We begin with an antibody Fv and its target, an archaeal HPr, the phosphocarrier protein of the phosphotransferase system.

Here is the target: MKTLKVKVSNRSGLHARPAAVFVQTARKFKSRITVRKLDKAADSKNILQLLALGVDMGDEIEIVAEGPDEEEAIAELGKLLTEVLPSIDK

And here is the starting design: VH: EVQLVQSGAEVKKPGSSVKVSCKASGYTFSDSDISWVRQAPGQGLEWMGVILLISGNTNYAQKFQGRVTITADESTSTAYMELSSLRSEDTAVYYCARIPEEYDTVMAYWGQGTLVTVSS VL: NFMLTQPHSVSESPGKTVTISCTRSSGDFGWLNFQWYQQRPGSAPTTVIYENNKRPSGVPDRFSGSIDSSSNSASLTISGLKTEDEADYYCQSFDTSTIAFVFGGGTKLTVL

Computed backbone of the complex, before any changes:
């Protein structure tokens, strides 16, 4: 099991297209990947759950990955949140 | 076997409300979402809204915002759709549909439909 | 935020192949997500294709789905047409910007 805490810094947070990109990226991995915000959680591969989590710019989230590719999943989703999404969704 | 069994047909007056039930069986109710879709006579499918059972959150189509309320009772494995301020153009067959958690945008199982007729 | 456009009707002979198109007016060109439903007269819809090109268990392999990102569209192809395939067919997609399910207007398939 691998975890990562990230403060979301892209303008739209995990809504609309950034949420779709996040889900597409998460679906590349076999690991079970959960996004947590406070006391709520969403399956990172489920667009309805992720959108309903309501992750806005400035929110802190925890990504929890468990499975054969958990380290790769955390690394790529971390890069997506800290580098890619902030550069394309200002 | 997944089943969604809806309440029977209803005849309503303009200005009234209708509440259609959808009883689910054959799966863990809270592991899925329930969507509501209607179809006016001779017309296509029209999405109304969804309830995410893991959180209780709802999202409604803009057209129905303010008139539709979707709820669920986990103890009876039953979802409900209530449509208020009925008009003649609300005459339709109303369907509930299950969105399995693993297929997040797929209405995989459908109820048999409930005809609601709005007439004066 | 987008519309799905389908032909109003298509017809073809038994044993032949038909393709039903579904074009998205706009949307997230990086994410194509289409479902296809069959509805026989007097019945609820049933899923024949999900996630662009996948078949549920029990759906014959003569039903296939495809997508084309360059035209922002999906297609349902039915080969070896049978009279039992005569039905209305709806495409469906999901709009992440409005959190909305979107249906096409439906296509009536006649098998003559």
């Amino acid at each position: 099991m691998k975890t990562l805490k990230v403060k979301v810094s892209n303008r739209s947070g995990l809504h609309a297209r950034p949420a779709a990109v996040f889900v597409q990226t998460a679906r590349k991995f076999k690991s079970r990947i959960t996004v947590r915000k406070l006391d709520k959680a969403a399956d990172s591969k489920n667009i309805l759950q992720l959108l309903a989590l309501g992750v806005d710019m400035g929110d802190e989230i925890e990504i929890v990955a468990e499975g054969p590719d958990e380290e790769e999943a955390i690394a790529e989703l971390g890069k997506l949140l800290t580098e890619v999404l902030p550069s394309i969704d200002k | 076997e997944v089943q969604l069994v809806q309440s029977g047909a209803e005849v309503k007056k303009p200005g009234s409300s209708v509440k259609v039930s959808c009883k689910a069986s054959g799966y863990t109710f809270s592991d899925s979402d329930i969507s509501w879709v209607r179809q006016a006579p001779g017309q296509g499918l029209e999405w109304m809204g969804v309830i995410l059972l893991i959180s209780g959150n709802t999202n409604y189509a803009q057209k129905f915002q303010g008139r539709v309320t979707i709820t669920a009772d986990e103890s009876t494995s039953t979802a409900y759709m209530e449509l208020s301020s009925l008009r003649s153009e609300d005459t339709a067959v109303y369907y509930c549909a299950r969105i399995p958690e693993e297929y997040d945008t797929v209405m995989a199982y459908w109820g048999q439909g409930t005809l609601v007729t709005v007439s004066s | 935020n987008f519309m799905l456009t389908q032909p109003h009707s298509v017809s073809e002979s038994p044993g032949k192949t038909v393709t039903i198109s579904c074009t998205r007016s706009s949307g997230d060109f990086g994410w194509l997500n289409f479902q296809w439903y069959q509805q026989r007269p007097g019945s609820a819809p049933t899923t024949v294709i999900y996630e662009n090109n996948k078949r549920p268990s029990g759906v014959p392999d003569r039903f296939s789905g495809s997508i084309d990102s360059s035209s922002n569209s999906a297609s349902l192809t039915i080969s070896g047409l049978k009279t039992e395939d005569e039905a209305d067919y709806y495409c469906q997609s999901f709009d992440t910007s409005t959190i909305a399910f979107v249906f096409g207007g439906g296509t009536k398939l006649t098998v003559l």

All the structures and binding effects we discuss are predictions, not measurements. Residues are numbered sequentially along each chain, not by an antibody scheme.

The Fv sits across two largely helical stretches of HPr. On one, target Leu48 is surrounded by VH Leu52, VH Ile99, VL Phe94 and VL Phe101, and the third VL loop also covers target Ile47 and Leu51. On the other, VL Trp31 lies against target Ala20 and Gln24, while VL Asp28 and VH Asp104 form salt bridges with target Arg17 and Arg27, respectively. We compare each candidate with the baseline, the best design so far.

## Candidate 1: VH D104F

Besides its salt bridge, VH Asp104 touches target Asn46 and Ile47 and hydrogen-bonds to the Ile47 backbone. What we model here is D104F, and it appears to impair binding severely. There is no reliable structure to inspect, but a phenyl ring can supply neither the charge nor the hydrogen bond, and it may be too bulky.

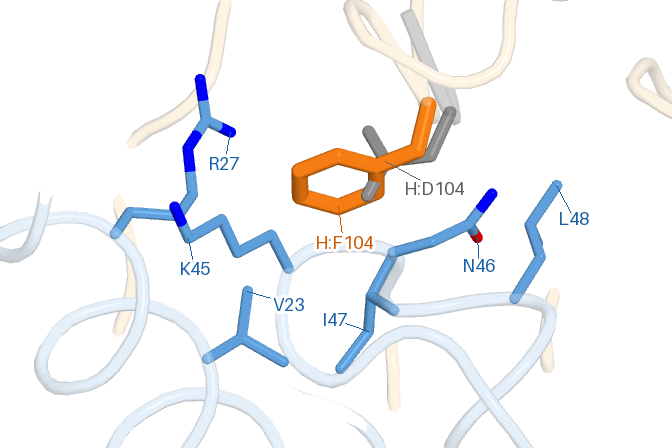
VH D104F, with the old side chain in gray, the new one in orange, and target residues including Arg27, Asn46 and Ile47 in blue. Dashes in these pictures mark polar contacts in a single prediction; the text counts only contacts that most of the models share.

## Candidate 2: VH L52N and VL T96N

VH Leu52 rests on target Leu48, and VL Thr96 on target Ala16 and Ile47. Changing both to asparagine is predicted to be unfavorable for binding. The resulting geometry is uncertain. Polar amides plausibly suit these nonpolar partners poorly, though we cannot divide the blame between them.

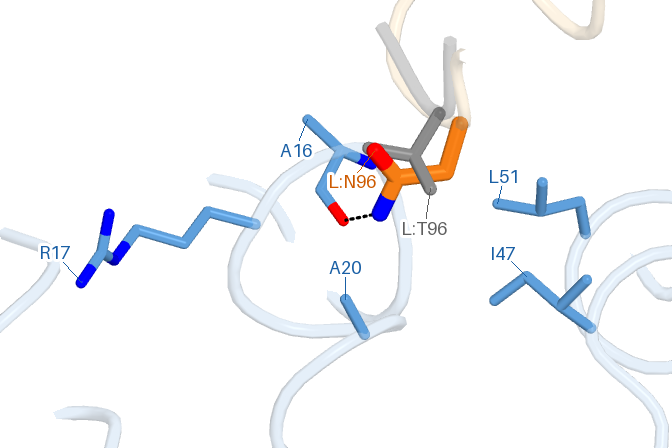
VL T96N beside target Ala16, Ala20 and Ile47.

## Candidate 3: VL F94Y

VL Phe94 contacts target Ile47, Leu48 and Leu51, and tyrosine adds a hydroxyl to its ring. The model suggests that F94Y leaves affinity lower than before. It cannot place the complex with confidence, but burying a hydroxyl among hydrocarbon side chains would be a likely cost.

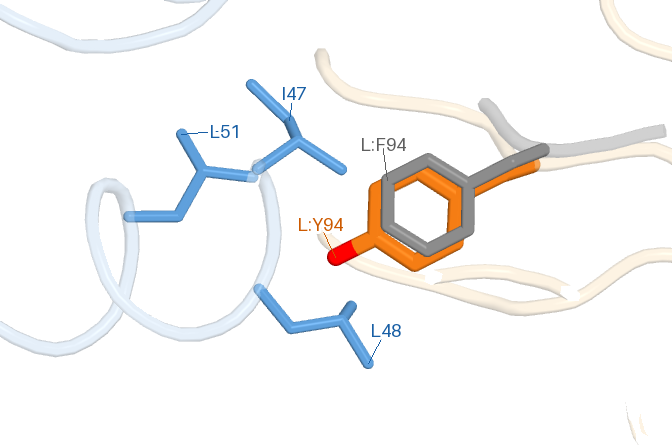
VL F94Y with target Ile47, Leu48 and Leu51.

## Candidate 4: VL T96V

We return to VL Thr96, against target Ala16 and Ile47, and exchange its hydroxyl for a methyl group. In predicted affinity, T96V marks an improvement over the baseline. Valine keeps both contacts and, in this structure, also reaches target Ala20. A side chain of the same shape without the polarity probably matches this patch better. We carry T96V forward.

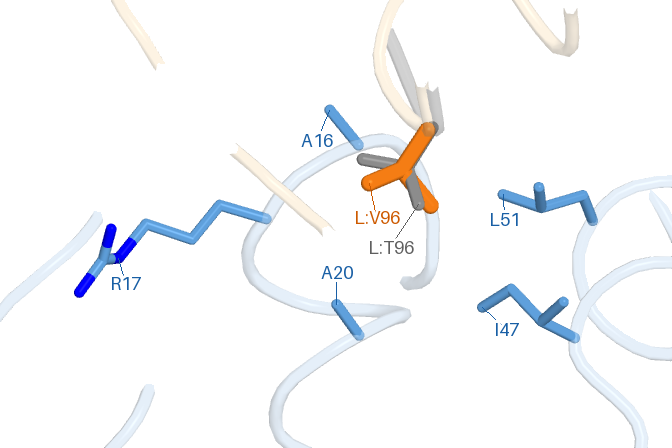
VL T96V near target Ala16, Ala20 and Ile47.

## Candidate 5: VL I99R

Farther along that loop, VL Ile99 leans on target Leu51. When we assess I99R, the candidate is predicted to bind much more strongly than the baseline. Arginine still touches Leu51 and shows no new salt bridge, so the contacts do not explain the gain. Perhaps its long stem preserves the packing while its charged tip stays in water. I99R joins the baseline.

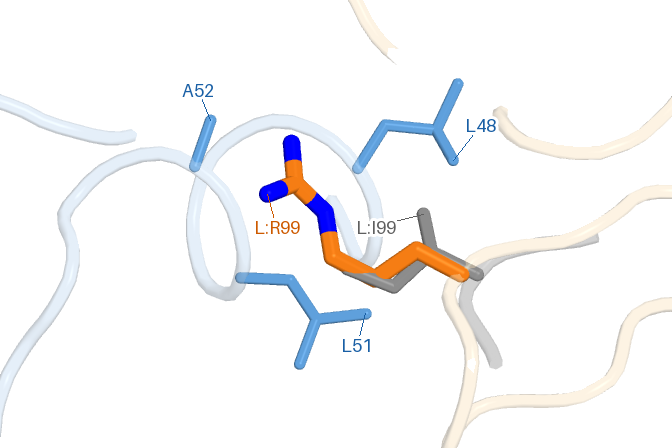
VL I99R with target Leu48, Leu51 and Ala52.

## Candidate 6: VH D104F

With both VL substitutions in place, D104F comes up again, replacing the aspartate that pairs with target Arg27 and bonds to the Ile47 backbone. In summary, the prediction is a large setback. This time we can see the ring lying against target Arg27, Lys45 and Asn46. Both polar interactions are gone, as is the backbone hydrogen bond from VH Glu101 to target Asn46. The new packing apparently cannot replace them.

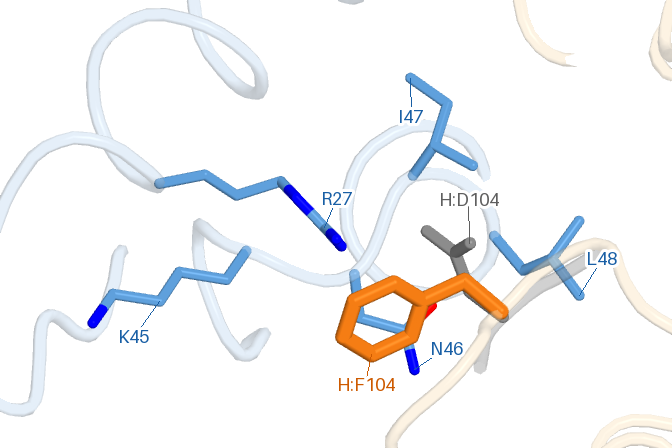
VH D104F beside target Arg27, Lys45 and Asn46.

## Candidate 7: VL F101L

VL Phe101 belongs to the group around target Leu48. Here we model F101L, and it appears to leave binding about the same. Leucine makes no persistent contact with the target. Elsewhere, VH Asn57 gains a hydrogen bond to the backbone of target Ala52, and VL Trp31 leaves target Ala20. The ring's contact therefore seems dispensable, but with no clear gain, phenylalanine stays.

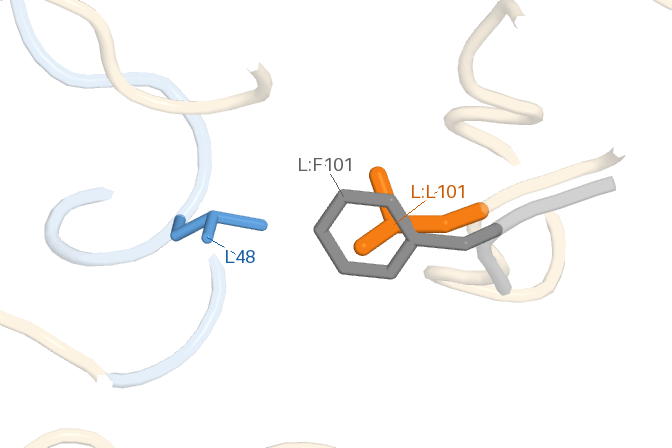
VL F101L and target Leu48.

## Candidate 8: VH E101N and D104S

Two acidic residues become neutral. In the baseline, VH Glu101 has its backbone hydrogen bond to target Asn46, bonds to Gln49, and sits near the like charge of Asp43. VH Asp104 still pairs with target Arg27. Together, E101N and D104S are computed to be favorable for binding.

VH Asn101 keeps the bond to Asn46, losing both the Gln49 bond and the charge conflict. VH Ser104 touches Asn46 and keeps the bond to the target's Ile47 backbone, while Arg27 finds a new partner in VL Glu51. Relieving repulsion while retaining those backbone bonds may explain the gain, but neither substitution is tested alone. We keep both.

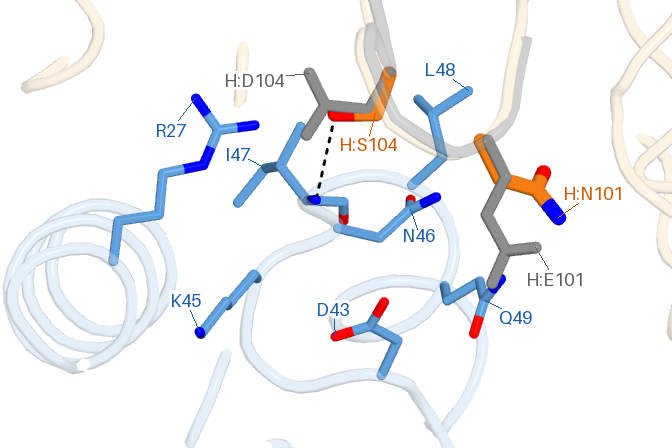
VH E101N and D104S with target Arg27, Asp43, Asn46, Ile47 and Gln49.

## Candidate 9: VH L52F

VH Leu52 now meets both Leu48 and Gln49 of the target. The model suggests that L52F leaves affinity far lower than before. No dependable structure emerges, so we can only infer that a larger, rigid ring fits poorly here, hydrophobic though it is.

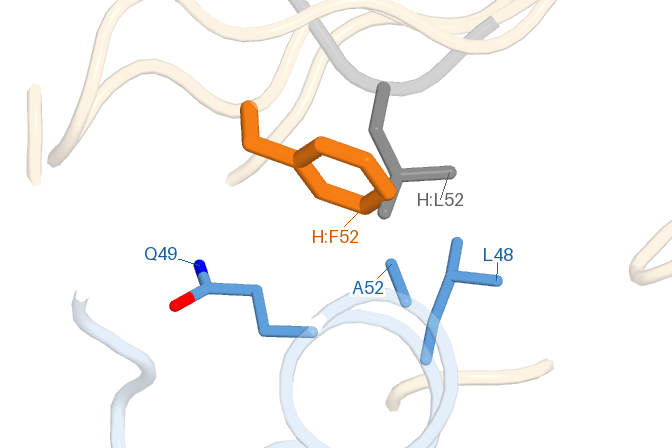
VH L52F near target Leu48, Gln49 and Ala52.

## Candidate 10: VH N101F and VL V96A

VH Asn101 holds target Asn46 through a backbone hydrogen bond, and VL Val96 covers target Ala16 and Ile47. For N101F with V96A, computed affinity shows a decline from the baseline. The backbone bond survives, but alanine no longer reaches Ile47. VH Asn57 also loses target Ala52, and VL Gly30 its bond to target Gln24. Reduced packing is a plausible cause, although the phenylalanine may contribute.

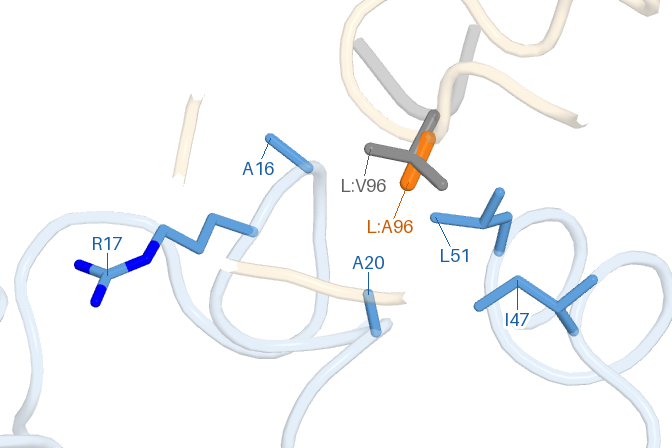
VL V96A with target Ala16, Ala20 and Ile47.

## Candidate 11: VL F101H

Now histidine replaces VL Phe101, next to target Leu48. Assessed for binding, the F101H candidate is expected to hold the target much less strongly than the baseline does. Histidine has no stable target contact, and other contacts shift, with VL Trp31 trading target Val23 for Gln24. Remember that leucine also gives up Leu48, at little cost. The likelier problem, then, is a polar ring in a hydrophobic environment.

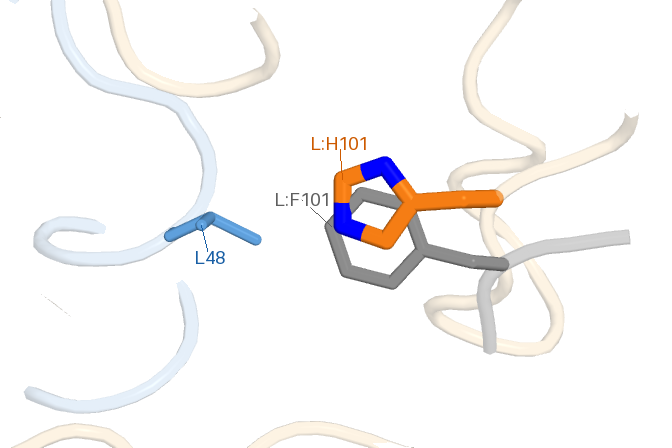
VL F101H and target Leu48.

## Candidate 12: VH N101Y and S104D

VH Asn101 and Ser104 make the hydrogen bonds to target Asn46 and Ile47. What we model is N101Y with S104D, and the pair appears to leave binding essentially unaffected. Both bonds persist, and tyrosine adds a hydrogen bond to target Asp43 and packing against Asp43 and Gln49. Aspartate recovers target Arg27, but VL Glu51 loses it, so one salt bridge replaces another. The two substitutions may offset each other, or both may matter little. The baseline stands.

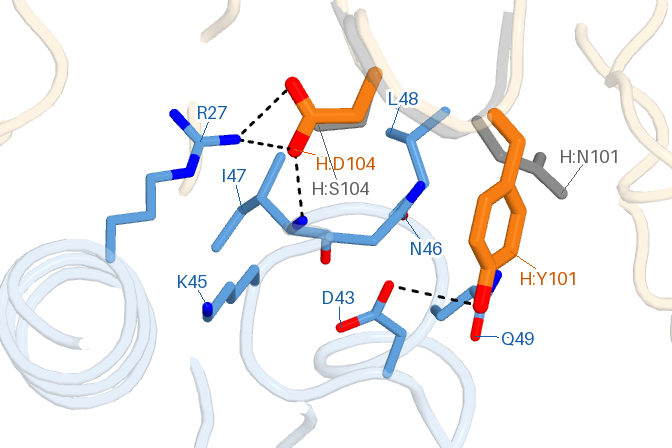
VH N101Y and S104D with target Arg27, Asp43, Asn46 and Gln49.

## Candidate 13: VL V96I and R99M

VL Val96 touches target Ala16 and Ile47, and VL Arg99 touches target Leu51. We model V96I and R99M together, and they appear to weaken binding greatly. Yet isoleucine adds target Ala20 and Leu51, and methionine adds Leu48. Among other rearrangements, the backbone bonds from VH Asn101 to target Asn46 and from VL Gly30 to target Gln24 disappear. Extra bulk may shift the Fv, or losing arginine may be the main cost; this pair cannot tell us which.

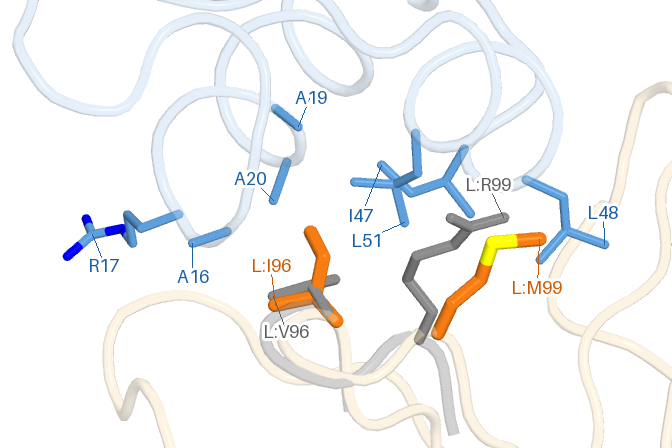
VL V96I and R99M beside target Ala16, Ala20, Ile47, Leu48 and Leu51.

## Candidate 14: VH S104K and VL G30P

VH Ser104 bonds to the backbone of target Ile47, and VL Gly30 uses its own backbone to bond to target Gln24. S104K with G30P is predicted to be strongly unfavorable for binding. Proline retains the Gln24 bond and touches target Arg17. Lysine loses the Ile47 bond and puts a positive charge beside target Arg27, and both the VL Glu51 salt bridge and the VH Asn101 backbone bond vanish. That makes lysine the likelier cause, without clearing proline.

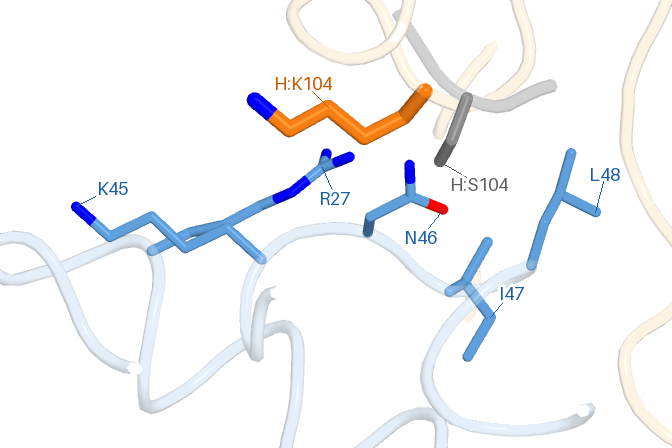
VH S104K near target Arg27, Lys45 and Asn46.

## Candidate 15: VL R99N

VL Arg99, lying against target Leu51, becomes a shorter, neutral asparagine. Our summary for R99N is a predicted setback. The Leu51 contact remains, while VH Asn57 slips off target Ala52. Every residue tried at this position touches Leu51, so arginine's advantage may come from length or charge in a way the contacts do not reveal.

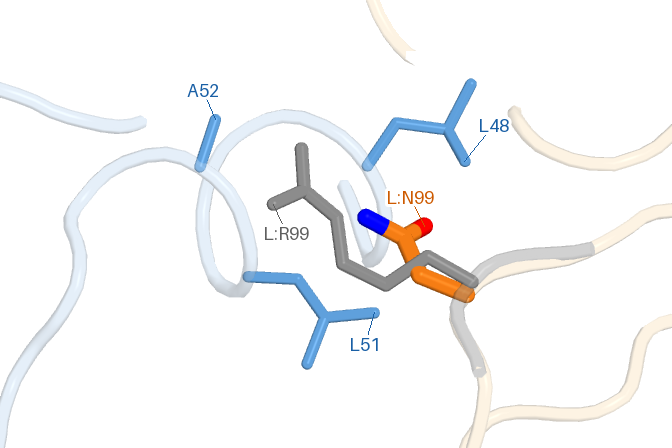
VL R99N with target Leu48, Leu51 and Ala52.

## Candidate 16: VL V96D

V96D puts a carboxylate where VL Val96 meets target Ala16 and Ile47. When binding is computed, this candidate is far weaker than the baseline. Aspartate keeps only Ala16, and the backbone bonds of VH Asn101 and VL Gly30 are lost, although other hydrogen bonds to target Asn46 appear. Stripping water from a charge against this nonpolar patch is probably expensive.

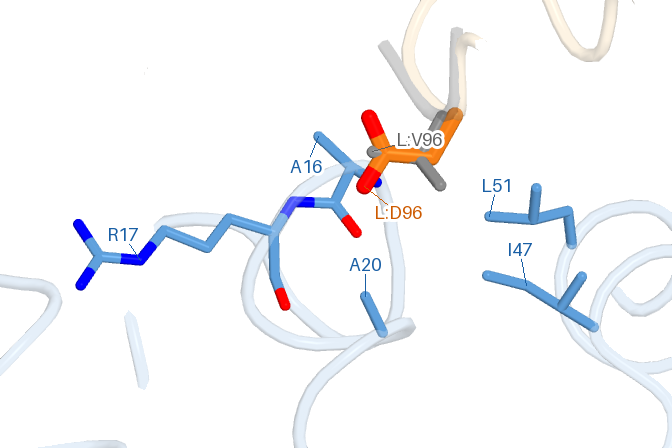
VL V96D beside target Ala16, Ala20 and Ile47.

## The best design and what the target wants

The best design is candidate 8, carrying VH E101N and D104S with VL T96V and I99R. It is predicted to bind far better than the start, and its interface is modeled with confidence.

Here is its sequence: VH: EVQLVQSGAEVKKPGSSVKVSCKASGYTFSDSDISWVRQAPGQGLEWMGVILLISGNTNYAQKFQGRVTITADESTSTAYMELSSLRSEDTAVYYCARIPNEYSTVMAYWGQGTLVTVSS VL: NFMLTQPHSVSESPGKTVTISCTRSSGDFGWLNFQWYQQRPGSAPTTVIYENNKRPSGVPDRFSGSIDSSSNSASLTISGLKTEDEADYYCQSFDVSTRAFVFGGGTKLTVL

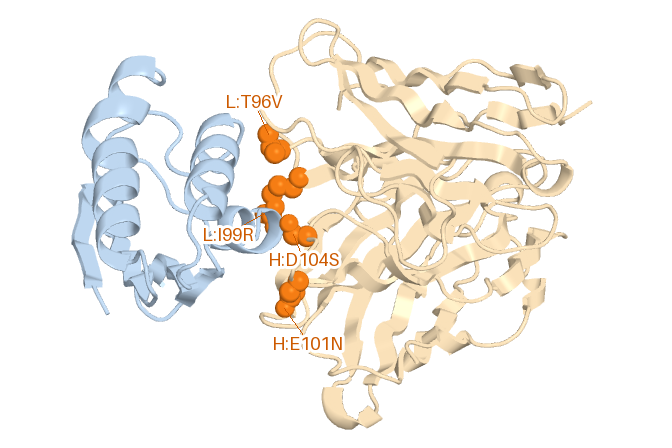
The whole final complex, with the target in pale blue, the binder in pale orange, and side chains that differ from the start as orange spheres.

So what do the predictions favor? First, they favor well-fitted nonpolar side chains around target Ile47, Leu48 and Leu51: leucine at VH 52, phenylalanine at VL 94, valine at VL 96, and phenylalanine or leucine at VL 101. At VL 99, arginine is the best residue tried, for reasons that remain unclear.

Second, they favor keeping the hydrogen bonds to target Asn46 and the Ile47 backbone. That calls for a small polar residue at VH 104, either serine paired with asparagine at VH 101 or aspartate paired with tyrosine. Around this core, VL Asp28 and Glu51 meet target Arg17 and Arg27, while VL Trp31 and VH Ile99 add packing, though none of these is varied here.

Finally, the predictions argue against a bulky residue at VH 104, and probably a positive one, and against phenylalanine at VH 52, a hydroxyl on the VL 94 ring, an acid at VL 96 and histidine at VL 101. On this surface, a side chain's size and polarity appear to matter more than how many contacts it adds.